# Mutating a nanobody against a DUF3108 domain-containing protein

One target tyrosine stood out at the binding site, with side chains from a nanobody's framework and its CDR1 and CDR2 loops gathered around it. The target was a DUF3108 domain-containing protein from a Gammaproteobacteria bacterium. All structures and binding effects described here were computed, and none was measured.

Target sequence: MKKLIIIALVFLCQNSLSNENIIKNVEAKYIFYYKNMEAGKMTLKINTENNKIKISTVYDGNFLAELANRGYREEISHVEINQNIILPKKYMYKDGEESYQAIFNANKVEIIKKNTEPINLNTDEIIYDPISLLLLLMRTYPNFDTKYNVLSKKNIKIYNYNFKENASIKINKLQYHGYSAEYISGNKKNIFFFSKEHKNLMVSTRIMKKGKEKIRIDLSEIKFLN

Starting nanobody: QVQLQESGGGLVQAGGSLRLSCAASGRITSIDTMGWYRQAPGKERELVATIIFGFGRAYADSVRGRFTIARDNAKNTVYLQMNSLNPEDTAVYYCNADIRVGDSDDFYDYWGQGTQVTVSS

Backbone model:
Amino acid sequence: MKKLIIIALVFLCQNSLSNENIIKNVEAKYIFYYKNMEAGKMTLKINTENNKIKISTVYDGNFLAELANRGYREEISHVEINQNIILPKKYMYKDGEESYQAIFNANKVEIIKKNTEPINLNTDEIIYDPISLLLLLMRTYPNFDTKYNVLSKKNIKIYNYNFKENASIKINKLQYHGYSAEYISGNKKNIFFFSKEHKNLMVSTRIMKKGKEKIRIDLSEIKFLN
Amino acid sequence: QVQLQESGGGLVQAGGSLRLSCAASGRITSIDTMGWYRQAPGKERELVATIIFGFGRAYADSVRGRFTIARDNAKNTVYLQMNSLNPEDTAVYYCNADIRVGDSDDFYDYWGQGTQVTVSS
């Protein structure tokens, strides 16, 4: 009788602790490098309210130029969680050249840009925008698919992901342990690193071309918000 | 058929300024990066400044604060404003852009022919 009670309590505690390791509210800052030269900063924010998640990224250039500066990019995705399924709803993109939004209904997306006719795209599977897919990669470990449909400007791209479970990376004398995800787009390889010690937060991105690092985005600051 | 047209090089005295221009033409689908490299006699070609489209700007430490790279939205053109020039800035300056053409997903590097910048003491 006492042994069964102890086993049940341990089982309940383990389940409770695993749910606490899901990213819900965070602000993370990263440094953007081009060929090892600092080129800007990125801020990732995740805010969760019940089953609704807002994820945003803001890229800001290396200097403060409010004039014709092209070093600004903002992405915002509104996502709903239904039975552990991540469903993008609305994506907004803005940089110094263009601005558009995308409205999702699972396997359908409508792309809306000022002074243009809307574009409607359909697929066989759920469509993700780039940052709702990033959210998925941080929240569904280890239960990933190998293929994802991703909105890329006015098109849907299918990316094939390779995952590595025991990845480690060193950033500014700090060691991060977790997993990585990589895919190829054209002649570029994109690699994400996630830290299990930090609720599977993305800690680095690499973009490689011809085996050489072209872009690196490394974590510099984390603030978990409760 | 992508072409990069450079202009604005020449001879200038130390402390002076020059402005380089590079215009990209052809069947361009998108530009990933566009900027400038330089090669001094007896040295390897080095990155000077580049714009990473939709992200930011990068500068070599040797030119930070003296050189400014800027883009003209309407013309696929970048400019390199070079101020406070010194003899060590003497080099051939090459425009470089990483560009996707047609329906390909691939980005390829394109280079200008180079423009000489000479800074006399």
């Amino acid at each position: 009788m006492k042994k069964l009670i102890i086993i049940a309590l341990v089982f309940l505690c383990q389940n409770s602790l695993s749910n606490e390791n899901i990213i819900k509210n965070v602000e993370a800052k990263y440094i953007f490098y081009y060929k090892n030269m600092e080129a800007g900063k990125m801020t990732l924010k995740i805010n969760t309210e019940n089953n609704k998640i807002k994820i945003s990224t803001v890229y800001d250039g290396n200097f403060l130029a409010e004039l014709a500066n092209r070093g600004y990019r903002e992405e915002i995705s509104h996502v709903e969680i239904n039975q552990n399924i991540i469903l993008p709803k609305k994506y907004m993109y803005k940089d110094g050249e263009e601005s558009y939004q995308a409205i999702f209904n699972a396997n359908k997306v409508e792309i809306i840009k000022k002074n243009t006719e809307p574009i409607n795209l359909n697929t066989d599977e759920i469509i993700y925008d780039p940052i709702s897919l990033l959210l998925l990669l941080m929240r569904t470990y280890p239960n990933f698919d190998t293929k994802y449909n991703v909105l890329s400007k006015k098109n849907i791209k299918i990316y094939n992901y390779n995952f590595k479970e025991n990845a480690s990376i060193k950033i500014n004398k700090l060691q991060y342990h977790g997993y990585s995800a990589e895919y190829i787009s054209g002649n570029k390889k994109n690699i994400f690193f996630f830290s299990k010690e930090h609720k599977n937060l993305m800690v680095s991105t690499r973009i490689m071309k011809k085996g050489k690092e072209k872009i690196r985005i490394d974590l510099s600051e984390i603030k978990f918000l409760n | 058929q992508v072409q990069l047209q450079e202009s604005g090089g020449g001879l200038v005295q130390a402390g002076g300024s020059l402005r380089l221009s590079c215009a990209a033409s052809g069947r361009i689908t998108s530009i990933d990066t566009m900027g400038w490299y330089r090669q001094a006699p007896g040295k390897e070609r080095e990155l000077v400044a580049t714009i990473i489209f939709g992200f930011g700007r990068a500068y070599a430490d040797s030119v930070r604060g003296r050189f400014t790279i800027a883009r003209d939205n309407a013309k696929n053109t970048v400019y390199l404003q070079m101020n406070s020039l010194n003899p060590e800035d003497t080099a051939v300056y090459y425009c470089n852009a990483d560009i996707r053409v047609g329906d390909s997903d691939d980005f390829y590097d394109y280079w200008g022919q180079g423009t000489q910048v000479t800074v006399s003491s």

Residues are numbered sequentially along each chain, without an antibody numbering scheme. That tyrosine, Tyr34, lay with the target's Phe32 and Met37 on a largely nonpolar stretch of strands. Nearby, the target's Lys188 and Lys209 paired with aspartates of the binder. Each design was compared with the current lead, initially the starting nanobody.

## Glycine 54 to arginine

Think of glycine 54 to arginine as a large predicted downgrade to binding. The binder's Gly54, in CDR2, had only grazed the target's Tyr72 and Arg73, and the variant could not be placed reliably on the target. A positive charge so near Arg73 may have been repelled.

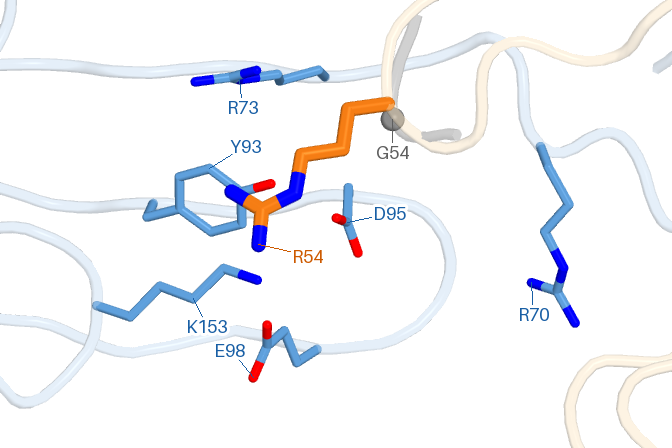
Glycine 54 to arginine overlaid on the earlier pose, with the old residue gray, the new one orange and target residues, including Arg70, Arg73 and Asp95, blue. In every panel, a dashed line is a polar contact in that particular model; the text goes by what most predictions agree on, which may be fewer bonds.

## Phenylalanine 55 to tyrosine

Within CDR2, phenylalanine 55 to tyrosine had a roughly neutral influence on predicted binding. Both rings packed against the target's Phe32, Tyr59 and Arg73. Tyrosine added a hydrogen bond to Arg73 and a backbone one to the target's Gly61, yet did not displace the lead. New hydrogen bonds may only repay the cost of shedding water.

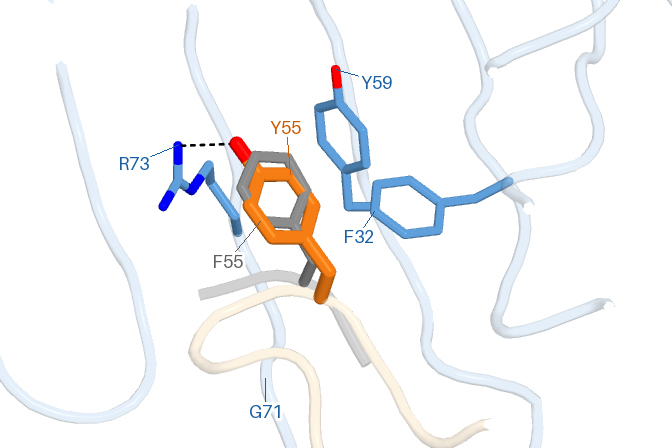
Phenylalanine 55 to tyrosine, with the target's Phe32, Tyr59, Gly71 and Arg73.

## Threonine 33 to tyrosine

For predicted binding, threonine 33 to tyrosine was strongly detrimental. The compact CDR1 threonine had rested against the target's Tyr34, whereas the variant had no dependable pose. A large ring probably could not fit around an already crowded Tyr34.

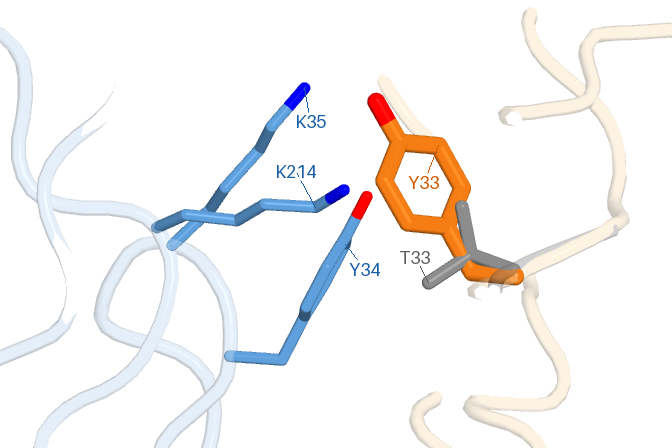
Threonine 33 to tyrosine overlaid on the earlier pose, with the target's Tyr34, Lys35 and Lys214.

## Alanine 58 to glutamate

The variant with alanine 58 mutated to glutamate was predicted to bind far less tightly than the current lead. This CDR2 alanine had packed against the target's Met37, and without it no convincing complex emerged. A longer, charged side chain was plausibly a poor match for that close, nonpolar contact.

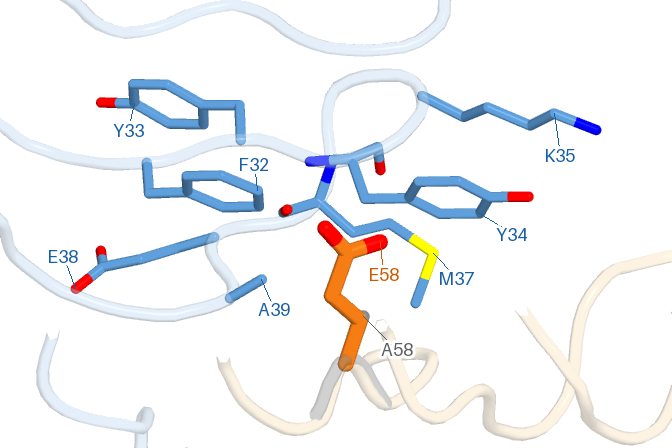
Alanine 58 to glutamate overlaid on the earlier pose, with target residues including Tyr34, Met37 and Ala39.

## Phenylalanine 55 to serine

Here is the takeaway for phenylalanine 55 to serine: predicted binding deteriorated sharply. The ring that had lain against the target's Phe32, Tyr59 and Arg73 was gone, and the binder's placement became uncertain. Since tyrosine had been tolerated, the likely problem was the loss of broad aromatic packing.

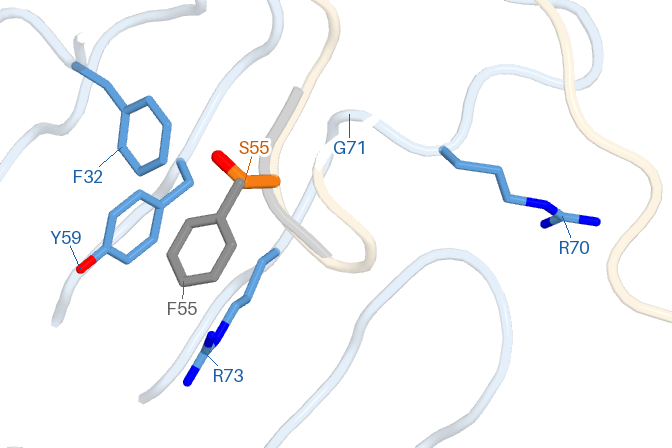
Phenylalanine 55 to serine overlaid on the earlier pose, with target residues including Phe32, Tyr59 and Arg73.

## Tyrosine 108 to aspartate

In the modelled complex, tyrosine 108 to aspartate was essentially affinity-neutral, and it was not kept. Either side chain at this CDR3 position only brushed the target's Asn187 and Lys209, so the new acid made no salt bridge. Elsewhere, the binder's Arg57 lost its packing against the target's Phe63 with no evident penalty.

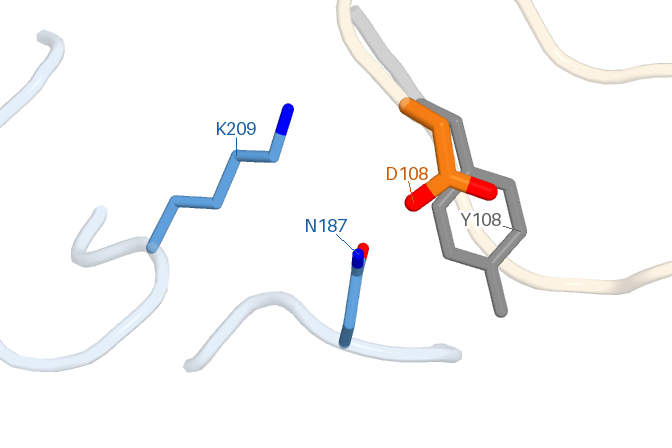
Tyrosine 108 to aspartate, with the target's Asn187 and Lys209.

## Aspartate 98 to leucine

Aspartate 98 to leucine amounted to a major downgrade in predicted binding. From CDR3, the aspartate had formed salt bridges with the target's Lys188, Lys209 and Lys214. The leucine variant yielded no trustworthy pose, presumably because it left clustered positive charges without their shared partner.

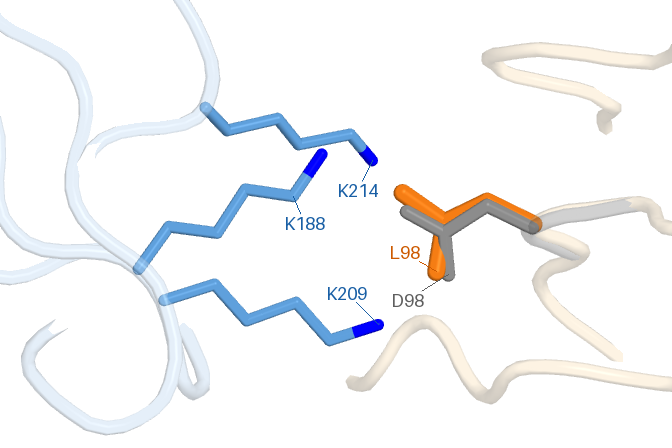
Aspartate 98 to leucine overlaid on the earlier pose, with the target's Lys188, Lys209 and Lys214.

## Glycine 54 to tryptophan

Within CDR2, glycine 54 to tryptophan favored predicted binding, and this design became the current lead. Where glycine had made little contact, tryptophan packed against the target's Phe32, Tyr59 and Arg73. An uncharged ring can lie against both aromatics and arginine, so the earlier trouble here probably involved charge more than size.

Neighboring contacts rearranged. The binder's Phe55 left Arg73 and reached the target's Ala39 and Gly40, and its Leu47 met the target's Lys35. The binder's Ile52 lost the target's Phe32, and its Asp32 lost the salt bridge to Lys188.

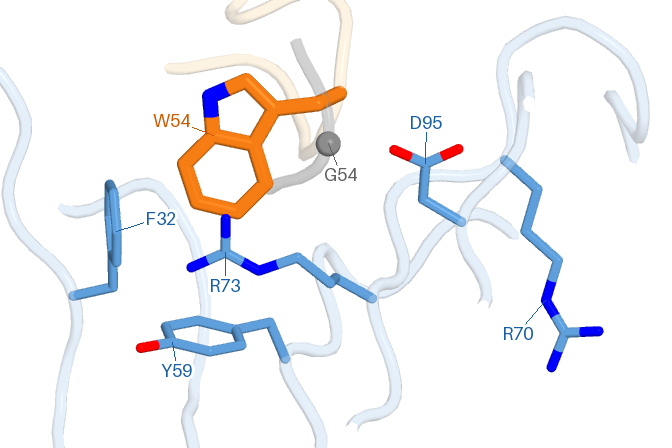
Glycine 54 to tryptophan, with target residues including Phe32, Tyr59 and Arg73.

## Alanine 58 to lysine

Alanine 58 to lysine was highly detrimental to computed binding. In the current lead, the alanine nestled against the target's Met37 and Ala39, while the lysine variant had no credible pose. Both charges had now fared badly here, suggesting a need for something small and nonpolar, though length and charge were never tested separately.

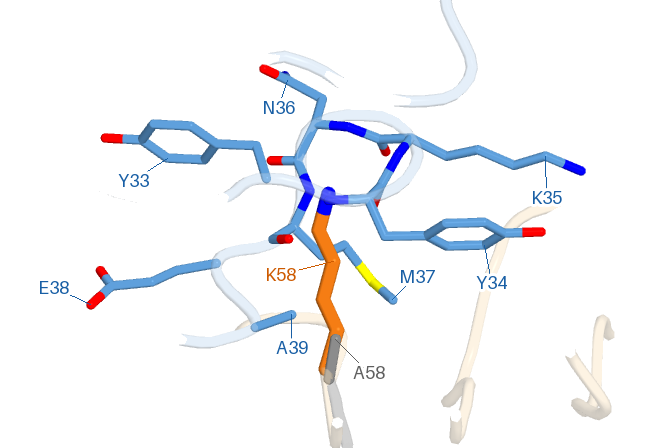
Alanine 58 to lysine overlaid on the earlier pose, with target residues including Tyr34, Met37 and Ala39.

## Tyrosine 59 to valine

With the binder's tyrosine 59 mutated to valine, the complex was predicted to hold about as tightly as before, and the lead was unchanged. Both side chains at this CDR2 position merely skimmed the target's Met37, so the ring apparently contributed little.

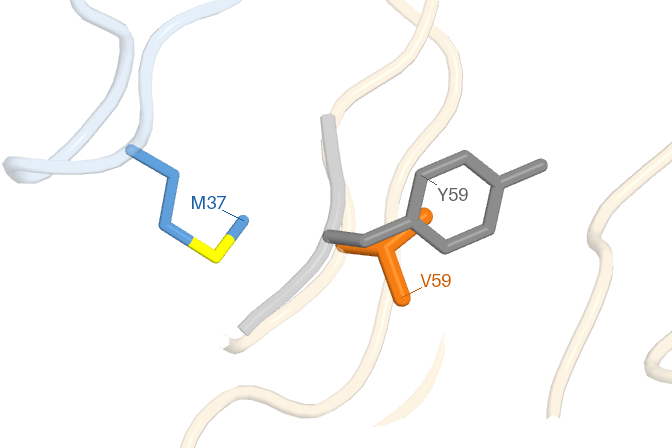
The binder's tyrosine 59 to valine, with the target's Met37.

## Isoleucine 52 to valine

The takeaway for isoleucine 52 to valine was that predicted binding deteriorated. The shorter CDR2 side chain still packed against the target's Tyr34, and the binder's Asp32 even regained its salt bridge to Lys188. The contacts did not explain the decline, although valine, one carbon smaller, may have filled the space less snugly.

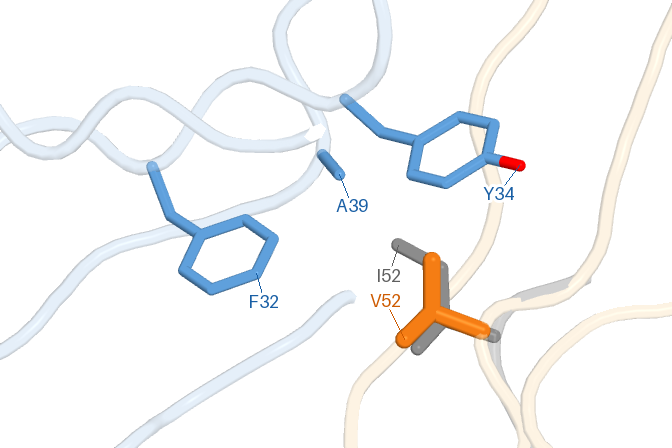
Isoleucine 52 to valine, with the target's Phe32, Tyr34 and Ala39.

## Phenylalanine 55 to arginine

Phenylalanine 55 to arginine was a strongly affinity-reducing mutation in the model. In the current lead, the phenylalanine packed against the target's Phe32, Ala39, Gly40, Tyr59, Asp60 and Gly61, and made a backbone hydrogen bond to Gly71. Arginine left the pose unresolved. Together with serine and tyrosine, this suggested that the position needed an aromatic ring and that length was no substitute.

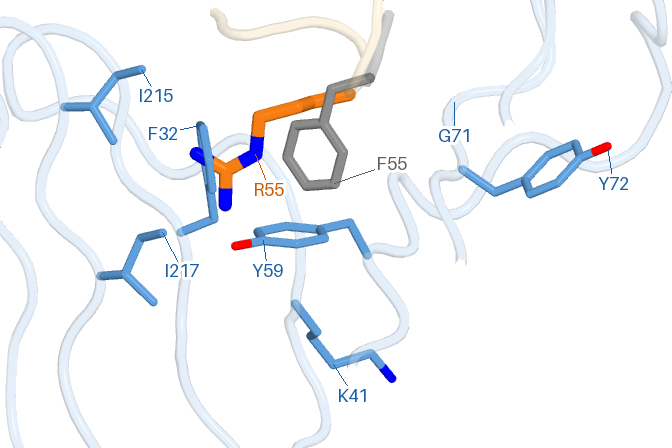
Phenylalanine 55 to arginine overlaid on the earlier pose, with target residues including Phe32, Tyr59 and Gly71.

## Glycine 56 to leucine

Think of glycine 56 to leucine as a predicted upgrade to binding, carried forward alongside Trp54 as the current lead. This CDR2 glycine had only slight contact with the target's Ala39, Gly61 and Gly71. Leucine packed against Phe32 and Ala39, plausibly covering nonpolar surface that glycine could not.

The pose also shifted, so the gain may not have come from leucine's own contacts alone. The binder's Ile52 returned to the target's Phe32, its Phe53 reached Ile215, and its Asp32 exchanged Lys214 for Lys188. The binder's Trp54 gave up its packing against the target's Phe32 and Tyr59.

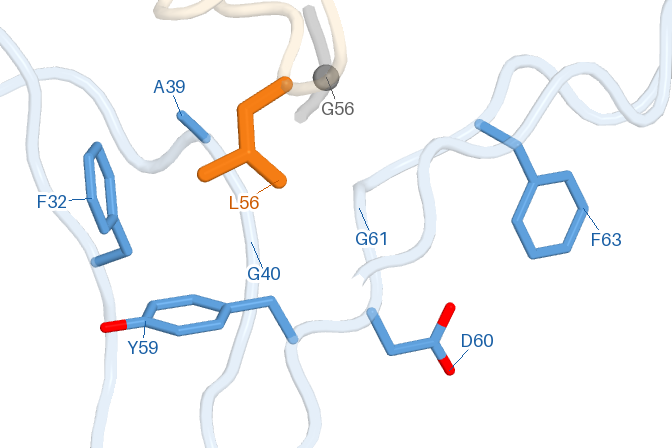
Glycine 56 to leucine, with target residues including Phe32, Ala39 and Gly61.

## Tyrosine 59 to tryptophan

At the edge of the interface, the binder's tyrosine 59 to tryptophan disfavored predicted binding. Tryptophan kept the faint contact with the target's Met37 and added an equally faint one with Asn62. These offered no clear reason for the decline, but the extra bulk evidently brought no close packing.

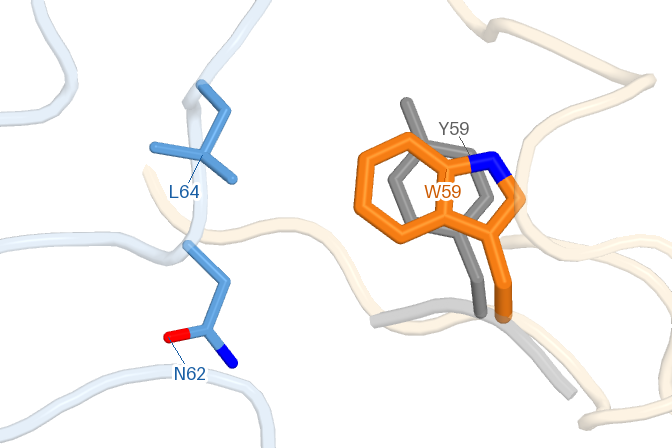
The binder's tyrosine 59 to tryptophan, with the target's Asn62 and Leu64.

## Aspartate 105 to glutamate

For predicted binding, aspartate 105 to glutamate was about neutral and was not retained. This CDR3 aspartate had begun with a salt bridge to the target's Lys157, but in the current lead it only skirted Lys157, Ser185, Gly186 and Asn187. The longer acid did likewise. Elsewhere, the binder's Tyr59 gained packing against the target's Phe63 without apparent benefit.

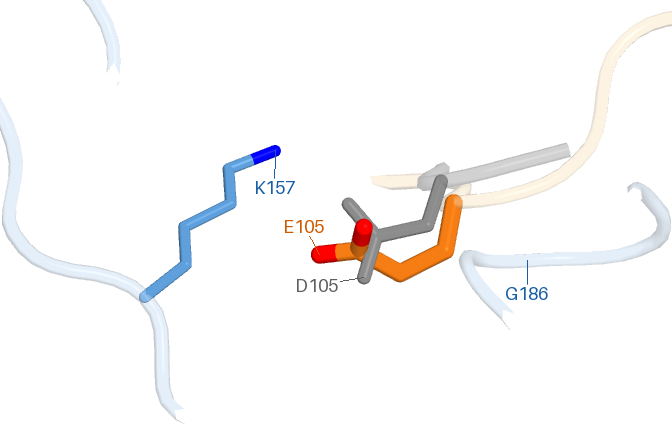
Aspartate 105 to glutamate, with the target's Lys157 and Gly186.

## What this target wants from a binder

The best design combined glycine 54 to tryptophan with glycine 56 to leucine. It was predicted to bind far better than the starting nanobody, with a confidently modelled interface.

Final nanobody: QVQLQESGGGLVQAGGSLRLSCAASGRITSIDTMGWYRQAPGKERELVATIIFWFLRAYADSVRGRFTIARDNAKNTVYLQMNSLNPEDTAVYYCNADIRVGDSDDFYDYWGQGTQVTVSS

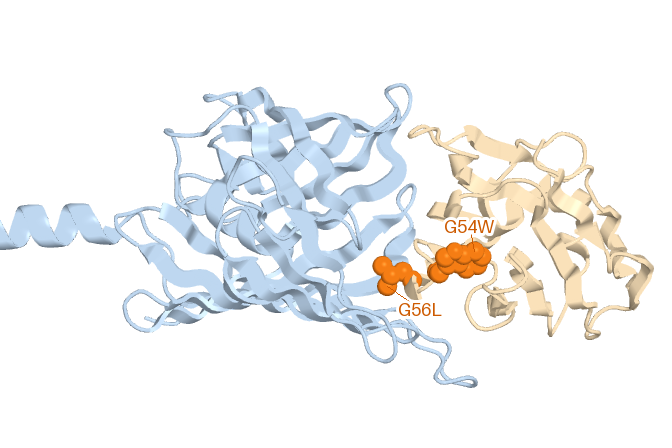
The whole final complex, with the target pale blue, the binder pale orange and the mutated side chains as orange spheres.

The predictions favored nonpolar and aromatic packing from CDR2. The binder's Ile52 and Leu56 covered the target's Phe32, while position 55 called for an aromatic ring, which ended up against the target's Tyr59, Gly71, Tyr72 and Arg73. Tryptophan at binder position 54 helped when introduced, although it was no longer a main contact in the final pose. Around the target's Tyr34 and Met37, the models preferred a close fit from the binder's Thr33, Ile52 and Ala58.

At the target's lysines, the predictions favored keeping the binder's Asp98, which paired with Lys188 and Lys209. The binder's Asp32 and Asp109 added salt bridges and its Phe107 made backbone hydrogen bonds to the target's Asn187 and Lys209, though none of these was mutated.

The models argued against arginine at binder positions 54 and 55, serine at 55, long charged side chains at 58, a large ring at 33, a shorter side chain at 52 and loss of the acid at 98. Mutations at the peripheral positions 59, 105 and 108 brought no predicted gain, and tryptophan at 59 was disfavored.